The target is a nonstructural protein from unclassified Microviridae.

Target sequence: MILQIFSVRDVQAEAFMQPFFAPAIGAALRSLTDAVNDEKHEFSKHSSDYTLYHLGSFDDNTGMVIPEDTPKRIISCLELVMKTTN

Starting antibody Fv, numbered sequentially along each chain: VH: QVQLVQSGAEVKKPGASVKVSCKASGYNFTNHLINWVRQATGQGLEWMGGMLPKYGDAGYAQKFQGRVTMTTNTAISTAYMELSSLRSEDTAVYYCVRQTNDFEGDYLIVILDPWGQGTLVTVSS VL: QSVLTQPPSASGTPGQRVTISCSGSSSNDDIYDISWYQQLPGTAPKLLIYSTNKRASGVPDRFSGSKSGTSASLAIGGLQSEDEADYYCAAFLLYGEDPWVFGGGTRLTVL

The two are predicted to dock like this:
Amino acid sequence: MILQIFSVRDVQAEAFMQPFFAPAIGAALRSLTDAVNDEKHEFSKHSSDYTLYHLGSFDDNTGMVIPEDTPKRIISCLELVMKTTN
Amino acid sequence: QVQLVQSGAEVKKPGASVKVSCKASGYNFTNHLINWVRQATGQGLEWMGGMLPKYGDAGYAQKFQGRVTMTTNTAISTAYMELSSLRSEDTAVYYCVRQTNDFEGDYLIVILDPWGQGTLVTVSS
Amino acid sequence: QSVLTQPPSASGTPGQRVTISCSGSSSNDDIYDISWYQQLPGTAPKLLIYSTNKRASGVPDRFSGSKSGTSASLAIGGLQSEDEADYYCAAFLLYGEDPWVFGGGTRLTVL
Repeated sequence: MILQIFSVRDVQAEAFMQPFFAPAIGAALRSLTDAVNDEKHEFSKHSSDYTLYHLGSFDDNTGMVIPEDTPKRIISCLELVMKTTN
Repeated sequence: QVQLVQSGAEVKKPGASVKVSCKASGYNFTNHLINWVRQATGQGLEWMGGMLPKYGDAGYAQKFQGRVTMTTNTAISTAYMELSSLRSEDTAVYYCVRQTNDFEGDYLIVILDPWGQGTLVTVSS
Repeated sequence: QSVLTQPPSASGTPGQRVTISCSGSSSNDDIYDISWYQQLPGTAPKLLIYSTNKRASGVPDRFSGSKSGTSASLAIGGLQSEDEADYYCAAFLLYGEDPWVFGGGTRLTVL
């Protein structure tokens, strides 16, 4: 199975956070949106400081990591804020 | 029901600033993004930026970075867009619009609805 | 950065089916989702279609959206005189500098 590798860049720290895996962009967006909308999570308070990037892929059958030529910017966490139903 | 009601038309000279207001009603103002979109007379729509009222976070279109500021007063459920260093090509109708996000499974749904009635800003010497 | 291209005009007679296209630039990988808006003269845009093919509340089912390859389409069946308006597509973008881009609009005339 090919997993996609993502990371969130923190503009204030000028650094990429620990990467995470998802089978596709939709799953990554959902997981990140959950973090952005969790009031206890640091992403929710300054969501414009956090940006999602695609870093590459991982084949869990071969163990091969295939990076992007450079990290590819996807979207600001600001755009993932949702109305909470609670 | 859900409404966005904007301030009235404005006439400005080149180099001035304009601040347009957008009063929200019928929903929880702090939990939804507010976007600003403009339309020059007889032309298309252009995204300017958006913001989250709850924390004051904003993101601006690259074209307007440095000239636009978006703010809110959550006590009166009102968003503001201020555009500085006005030029004649800034003559347009300025709309506020609510953005609502949701998911169906892993599919992100992003909706721009409703739109304010628009505010005509005329920049002339 | 994606640019959305629409034909500047379209026309039809009452009862006909009209299709309005919305085409991205050569790189369509940044377009995540397409929505469609109707703008009657002197009024604000009104949401018709979101998520490429889903009708907003209160929109008649003669309006439909679709996507094929690099382009999206709005179809209006059973054309009525009140459908005379400007129509805009919009894309929510991933990988773009801005999250939203709008098409140039299509003026629909009902003859």

Every structure and every effect on binding described here is a computed prediction, not a measurement.

## Light-chain Leu94 to Phe

Q: What happens when light-chain Leu94, in CDR-L3, becomes Phe?

A: Computed binding goes down, so the starting design remains the running best. Leu lies against target Ile74 and Ile75. Phe keeps those contacts and also reaches target Ile25 and Leu29, but light-chain Tyr32 loses touch with that same Leu29. The ring matches the hydrophobic character of this patch, yet it may be too bulky to fit without disturbing its neighbours.

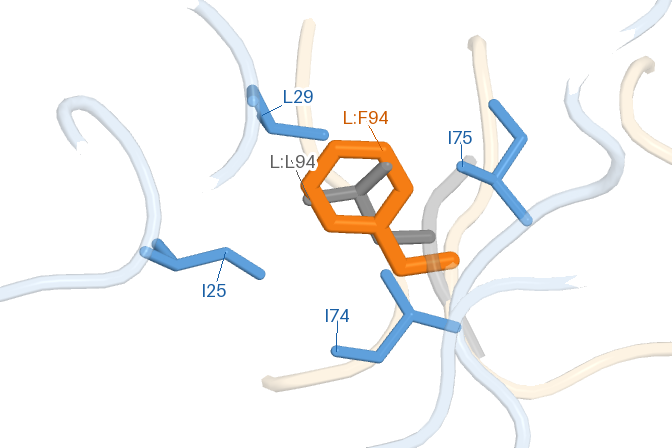
Light-chain Leu94 to Phe, with the old side chain gray, the new one orange, and target Ile25, Leu29, Ile74 and Ile75 blue. In every panel, a dashed line is a polar contact in that particular model; the text goes by what most predictions agree on, which may be fewer bonds.

## Heavy-chain Asn101 to Ser

Q: How does the substitution of heavy-chain Asn101 to Ser, in CDR-H3, fare?

A: The modelled interaction is about as strong as before, and Ser is not kept. Asn hydrogen-bonds to the backbone of target Glu79 and Val81 and rests against Met82, whereas the shorter Ser only grazes them. This suggests that the Asn hydrogen bonds bring little net benefit.

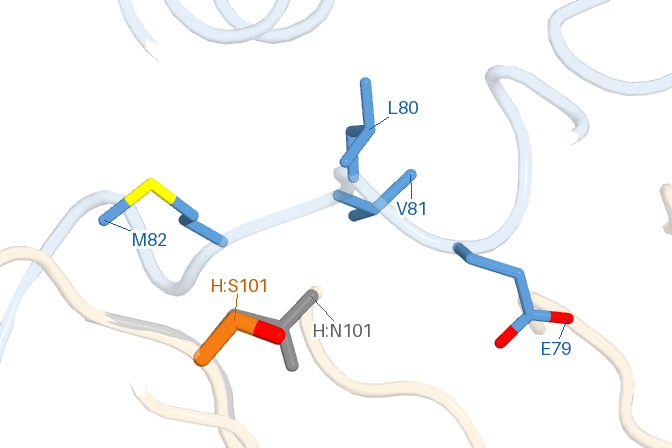
Heavy-chain Asn101 to Ser, beside target Glu79, Leu80, Val81 and Met82.

## Light-chain Pro99 to Thr

Q: What does changing light-chain Pro99 to Thr do in CDR-L3?

A: It weakens the modelled interaction, and Pro stays. Both side chains sit against target Glu79, and Thr adds a hydrogen bond to it. Proline restricts the backbone, so losing its hold on the loop's shape may cost more than the new bond returns.

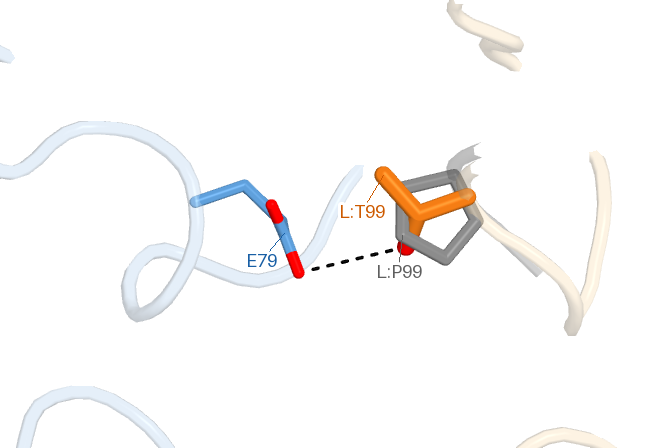
Light-chain Pro99 to Thr, next to target Glu79.

## Heavy-chain Asn101 to Gly

Q: What if heavy-chain Asn101 becomes Gly, with no side chain at all?

A: Computed binding goes up, and this mutant becomes the running best. The hydrogen bonds to the backbone of target Glu79 and Val81 disappear, and Gly only brushes target Met82 and Lys83. Heavy-chain Leu108 now meets target Met82, while heavy-chain Phe103 loses that contact. Ser gives up the same bonds without a gain, so the benefit probably comes from the extra room or backbone freedom of Gly.

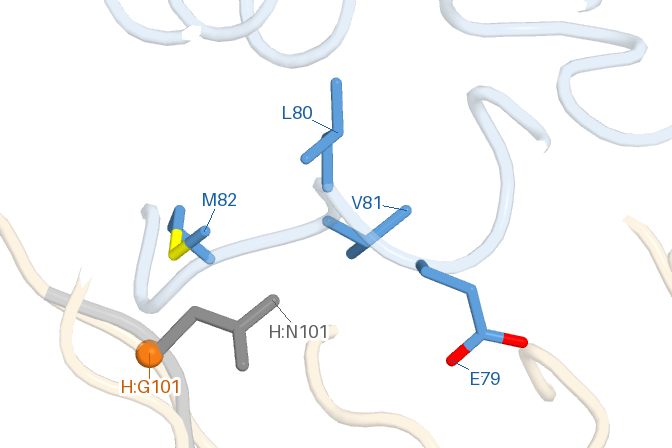
Heavy-chain Asn101 to Gly, with target Glu79, Leu80, Val81 and Met82.

## Heavy-chain Leu33 to Met

Q: With heavy-chain Gly101 carried forward, what is the effect of heavy-chain Leu33 to Met in CDR-H1?

A: The modelled interaction gets weaker, so Leu is retained. Leu contacts target Leu78, and Met extends to Glu79 as well. Nearby, heavy-chain Asn31 trades a hydrogen bond to target Thr84 for contact with Lys83. These contacts do not clearly explain the drop, though the more flexible Met may be costlier to hold in place.

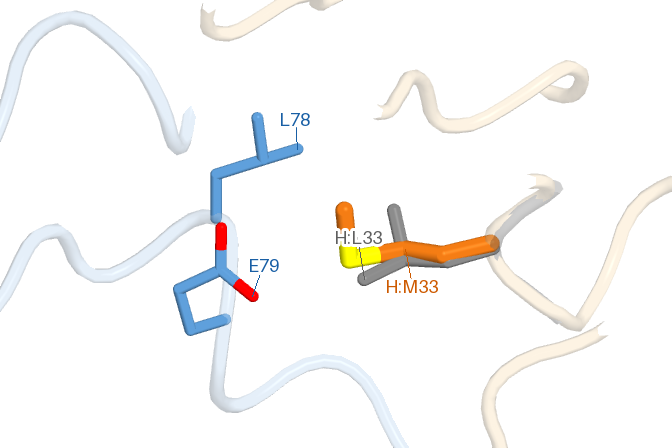
Heavy-chain Leu33 to Met, near target Leu78 and Glu79.

## Light-chain Tyr95 to Val

Q: How does the design respond to light-chain Tyr95 to Val in CDR-L3?

A: Computed binding falls sharply, and the mutant is set aside. Tyr lies against target Ile25, Lys72 and Ile74, and its backbone hydrogen-bonds to that of Ile74. Val keeps only the Lys72 contact. The short, branched side chain covers less of the target and may also shift the loop out of its backbone pairing.

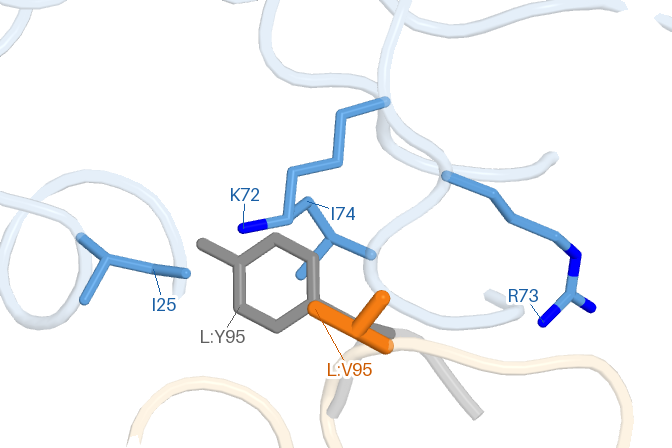
Light-chain Tyr95 to Val, with target Ile25, Lys72, Arg73 and Ile74.

## Light-chain Pro99 to Thr, revisited

Q: What does light-chain Pro99 to Thr do now that heavy-chain Gly101 is present?

A: Once again computed binding goes down, and Pro remains. Thr adds its hydrogen bond to target Glu79 as before, and this time light-chain Phe92 loses contact with that residue. The same result in both backgrounds supports the idea that Pro helps shape CDR-L3.

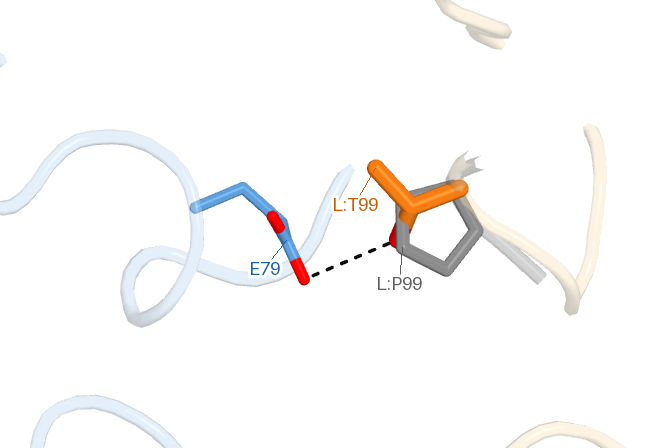
Light-chain Pro99 to Thr, shown with target Glu79.

## Heavy-chain Gly50 to Tyr

Q: What comes of changing heavy-chain Gly50 to Tyr in CDR-H2?

A: The result is a weaker modelled interaction, so Gly stays. Gly hardly reaches target Leu78, while Tyr presses on Leu78 and Glu79 and hydrogen-bonds to the latter. Heavy-chain Leu52 and Asp57 gain contacts too. None of this accounts for the loss, although fitting a large ring where there was no side chain could introduce strain.

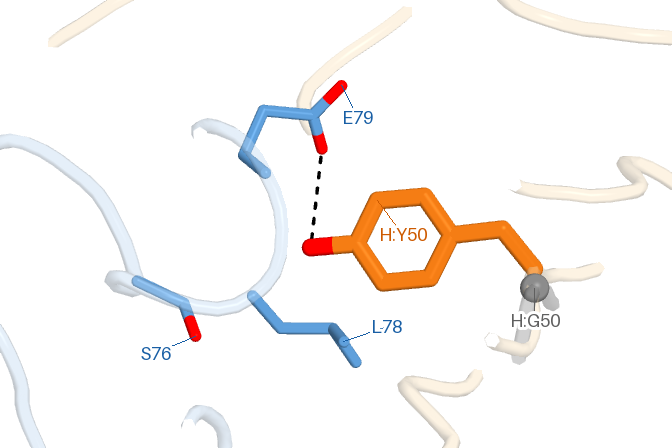
Heavy-chain Gly50 to Tyr, beside target Ser76, Leu78 and Glu79.

## Light-chain Leu94 to Gly

Q: What happens if light-chain Leu94 is changed to Gly?

A: The modelled interaction gets much weaker, and Leu is kept. Gly has no stable contact with the target, giving up the hydrophobic packing on Ile74 and Ile75. Neighbouring light-chain Tyr95 also lets go of target Lys72. Together with the Phe mutant, this suggests that a medium-sized aliphatic side chain suits the position.

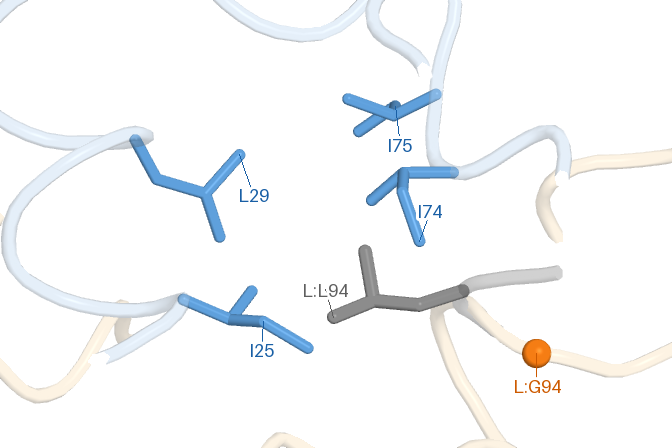
Light-chain Leu94 to Gly, with target Ile25, Leu29, Ile74 and Ile75.

## Heavy-chain Asp102 to Glu

Q: How does heavy-chain Asp102 to Glu, in CDR-H3, turn out?

A: Computed binding is essentially unchanged, and the running best keeps Asp. Either residue makes only glancing contact with target Met82. Glu preserves the charge, and its extra length appears to find no new partner.

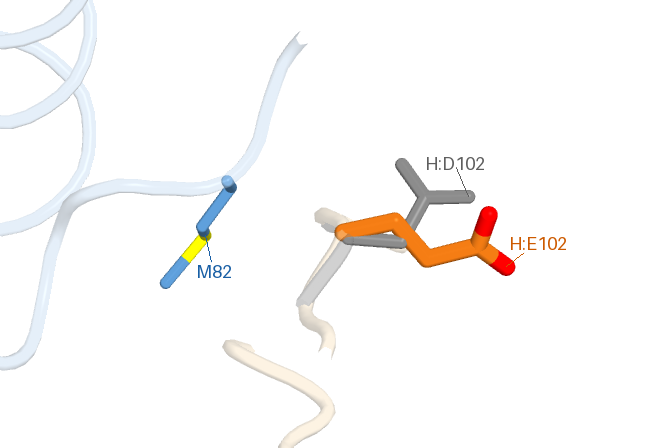
Heavy-chain Asp102 to Glu, near target Met82.

## Heavy-chain Asp57 to Arg

Q: What follows from heavy-chain Asp57 to Arg in CDR-H2?

A: Computed binding drops steeply, so Asp stays. Asp sits against target His46 and Ser48 and hydrogen-bonds to the backbone of Ser47 and Ser48. Arg keeps the packing and bonds to target His46, but the backbone bonds are gone. A short carboxylate is well suited to accepting hydrogen bonds from backbone NH groups, which a long, positive donor cannot do, and that probably explains the drop.

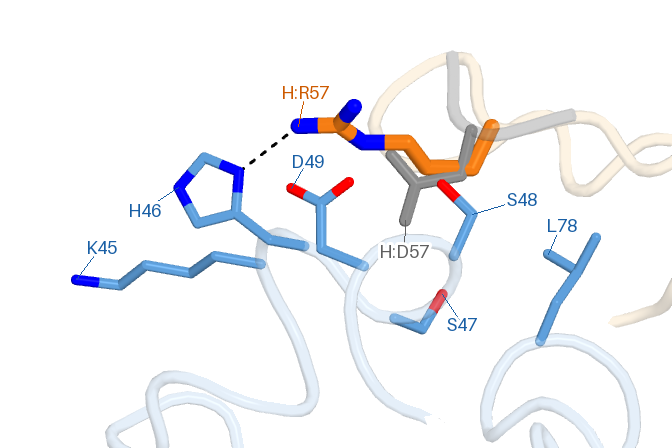
Heavy-chain Asp57 to Arg, with target residues including His46, Ser47 and Ser48.

## Light-chain Tyr95 to Asn

Q: What if light-chain Tyr95 becomes Asn?

A: The modelled interaction weakens, and Tyr is retained. Asn preserves the backbone hydrogen bond with target Ile74 and touches Lys72 and Arg73, but loses the packing against Ile25 and Ile74. The setback is smaller than with Val, which loses the bond too, so both the aromatic surface and the backbone pairing seem to contribute.

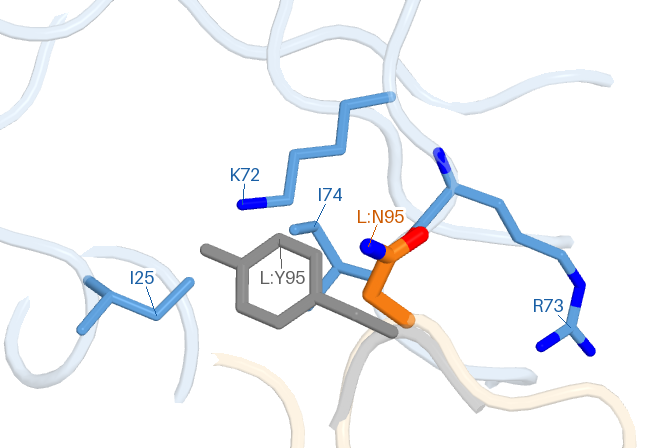
Light-chain Tyr95 to Asn, beside target Ile25, Lys72, Arg73 and Ile74.

## Heavy-chain Gln99 to Arg

Q: What is the effect of heavy-chain Gln99 to Arg in CDR-H3?

A: The modelled interaction gets stronger, and Arg joins heavy-chain Gly101 in the running best. Gln hydrogen-bonds to target Glu79, whereas Arg bonds to the backbone of both Glu79 and Val81. Its long reach suits backbone carbonyls, and its positive charge should be welcome beside a glutamate. These advantages apparently outweigh losses elsewhere, including the bond from heavy-chain Asp57 to the backbone of target Ser48.

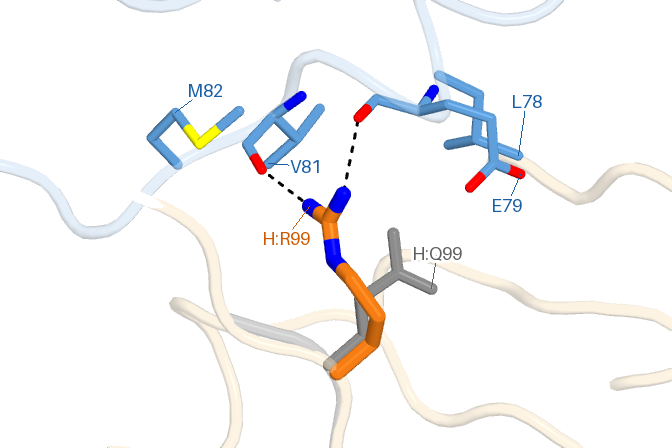
Heavy-chain Gln99 to Arg, with target Leu78, Glu79, Val81 and Met82.

## Heavy-chain Leu52 to Asn

Q: How does this running best respond to heavy-chain Leu52 to Asn in CDR-H2?

A: Computed binding rises, and the substitution is carried forward. Asn rests on target Val81 just as Leu does, so the differences lie elsewhere. Heavy-chain Leu33 gains contact with target Val81, heavy-chain Asp57 recovers its bond to the backbone of target Ser48, and heavy-chain Asp102 bonds to the backbone of target Thr85. The more compact, polar residue may let the surrounding loops settle closer to the target.

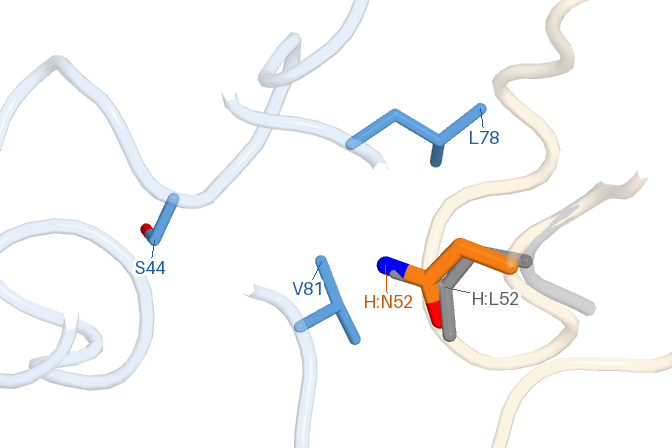
Heavy-chain Leu52 to Asn, near target Ser44, Leu78 and Val81.

## Light-chain Phe92 to Arg

Q: What does light-chain Phe92 to Arg do in CDR-L3?

A: It lowers computed binding, so Phe stays. Phe leans on target Ile75, while Arg finds no lasting contact. A salt bridge that heavy-chain Arg99 makes with target Glu79 in the running best is also lost. A charged group is a poor partner for isoleucine, and it may also unsettle the nearby heavy-chain arginine.

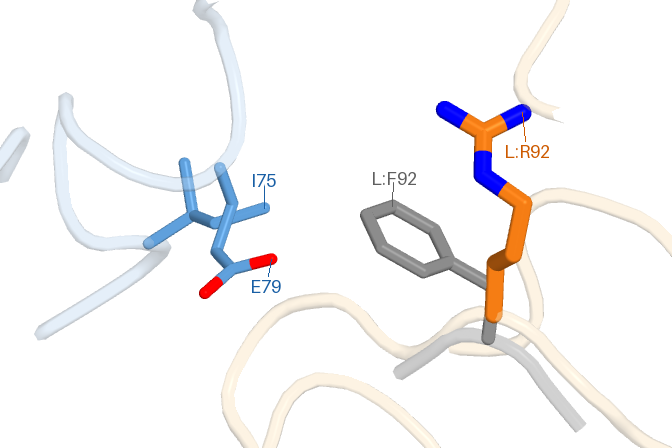
Light-chain Phe92 to Arg, beside target Ile75 and Glu79.

## Heavy-chain Asn31 to Tyr

Q: What happens when heavy-chain Asn31, in CDR-H1, becomes Tyr?

A: The modelled interaction holds about level, and Asn is kept. Both residues lie against target Lys83, and the larger ring picks up nothing new, which suggests that this position tolerates the change without profiting from it.

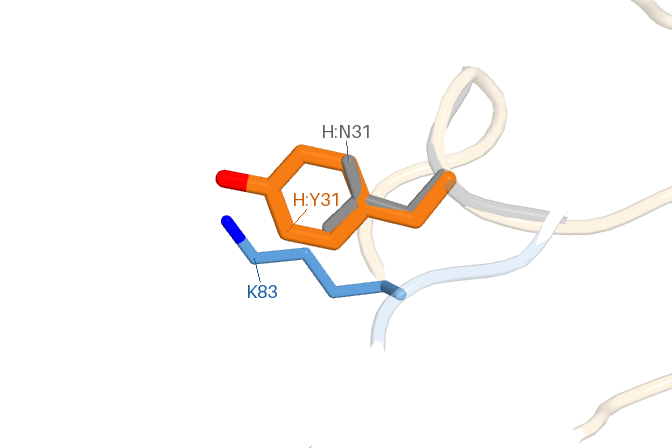
Heavy-chain Asn31 to Tyr, next to target Lys83.

## The overall best design

The best design carries three heavy-chain substitutions: Leu52 to Asn, Gln99 to Arg and Asn101 to Gly. Its computed binding is far stronger than that of the starting design, and its interface is predicted with confidence.

Final sequence: VH: QVQLVQSGAEVKKPGASVKVSCKASGYNFTNHLINWVRQATGQGLEWMGGMNPKYGDAGYAQKFQGRVTMTTNTAISTAYMELSSLRSEDTAVYYCVRRTGDFEGDYLIVILDPWGQGTLVTVSS VL: QSVLTQPPSASGTPGQRVTISCSGSSSNDDIYDISWYQQLPGTAPKLLIYSTNKRASGVPDRFSGSKSGTSASLAIGGLQSEDEADYYCAAFLLYGEDPWVFGGGTRLTVL

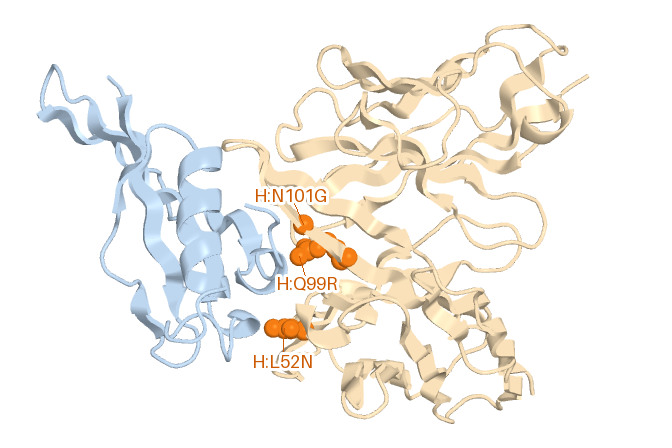
The whole final complex, with the target pale blue, the binder pale orange and the side chains that differ from the start as orange spheres.

## What this target wants from a binder

On the light-chain side, the predictions favor hydrophobic cover for target Ile25, Ile74 and Ile75. Light-chain Phe92 supplies a ring, Leu94 a medium-sized aliphatic group, and Tyr95 both an aromatic surface and a backbone hydrogen bond. Light-chain Pro99 probably supports the shape of this loop.

On the heavy-chain side, they favor polar groups matched to the target's backbone: a short acid at heavy-chain position 57 for target Ser47 and Ser48, and a long, positive donor at heavy-chain position 99 for target Glu79 and Val81. Heavy-chain Gly101 and Asn52 seem to help indirectly, by letting their neighbours fit, and heavy-chain Leu33 is preferred to Met against target Leu78. The final model also has salt bridges from heavy-chain Lys54 and Asp106 to target Glu39 and Arg30 respectively, and heavy-chain Phe103 lying along the target helix around Leu29, though no mutant tests these.

The predictions weigh most heavily against removing the side chain of light-chain Leu94, changing light-chain Tyr95 to Val, and reversing the charge of heavy-chain Asp57. They also disfavor Arg at light-chain position 92 and large rings at light-chain position 94 or heavy-chain position 50. Extra contacts alone are a poor guide, since several mutants gain them while computed binding goes down.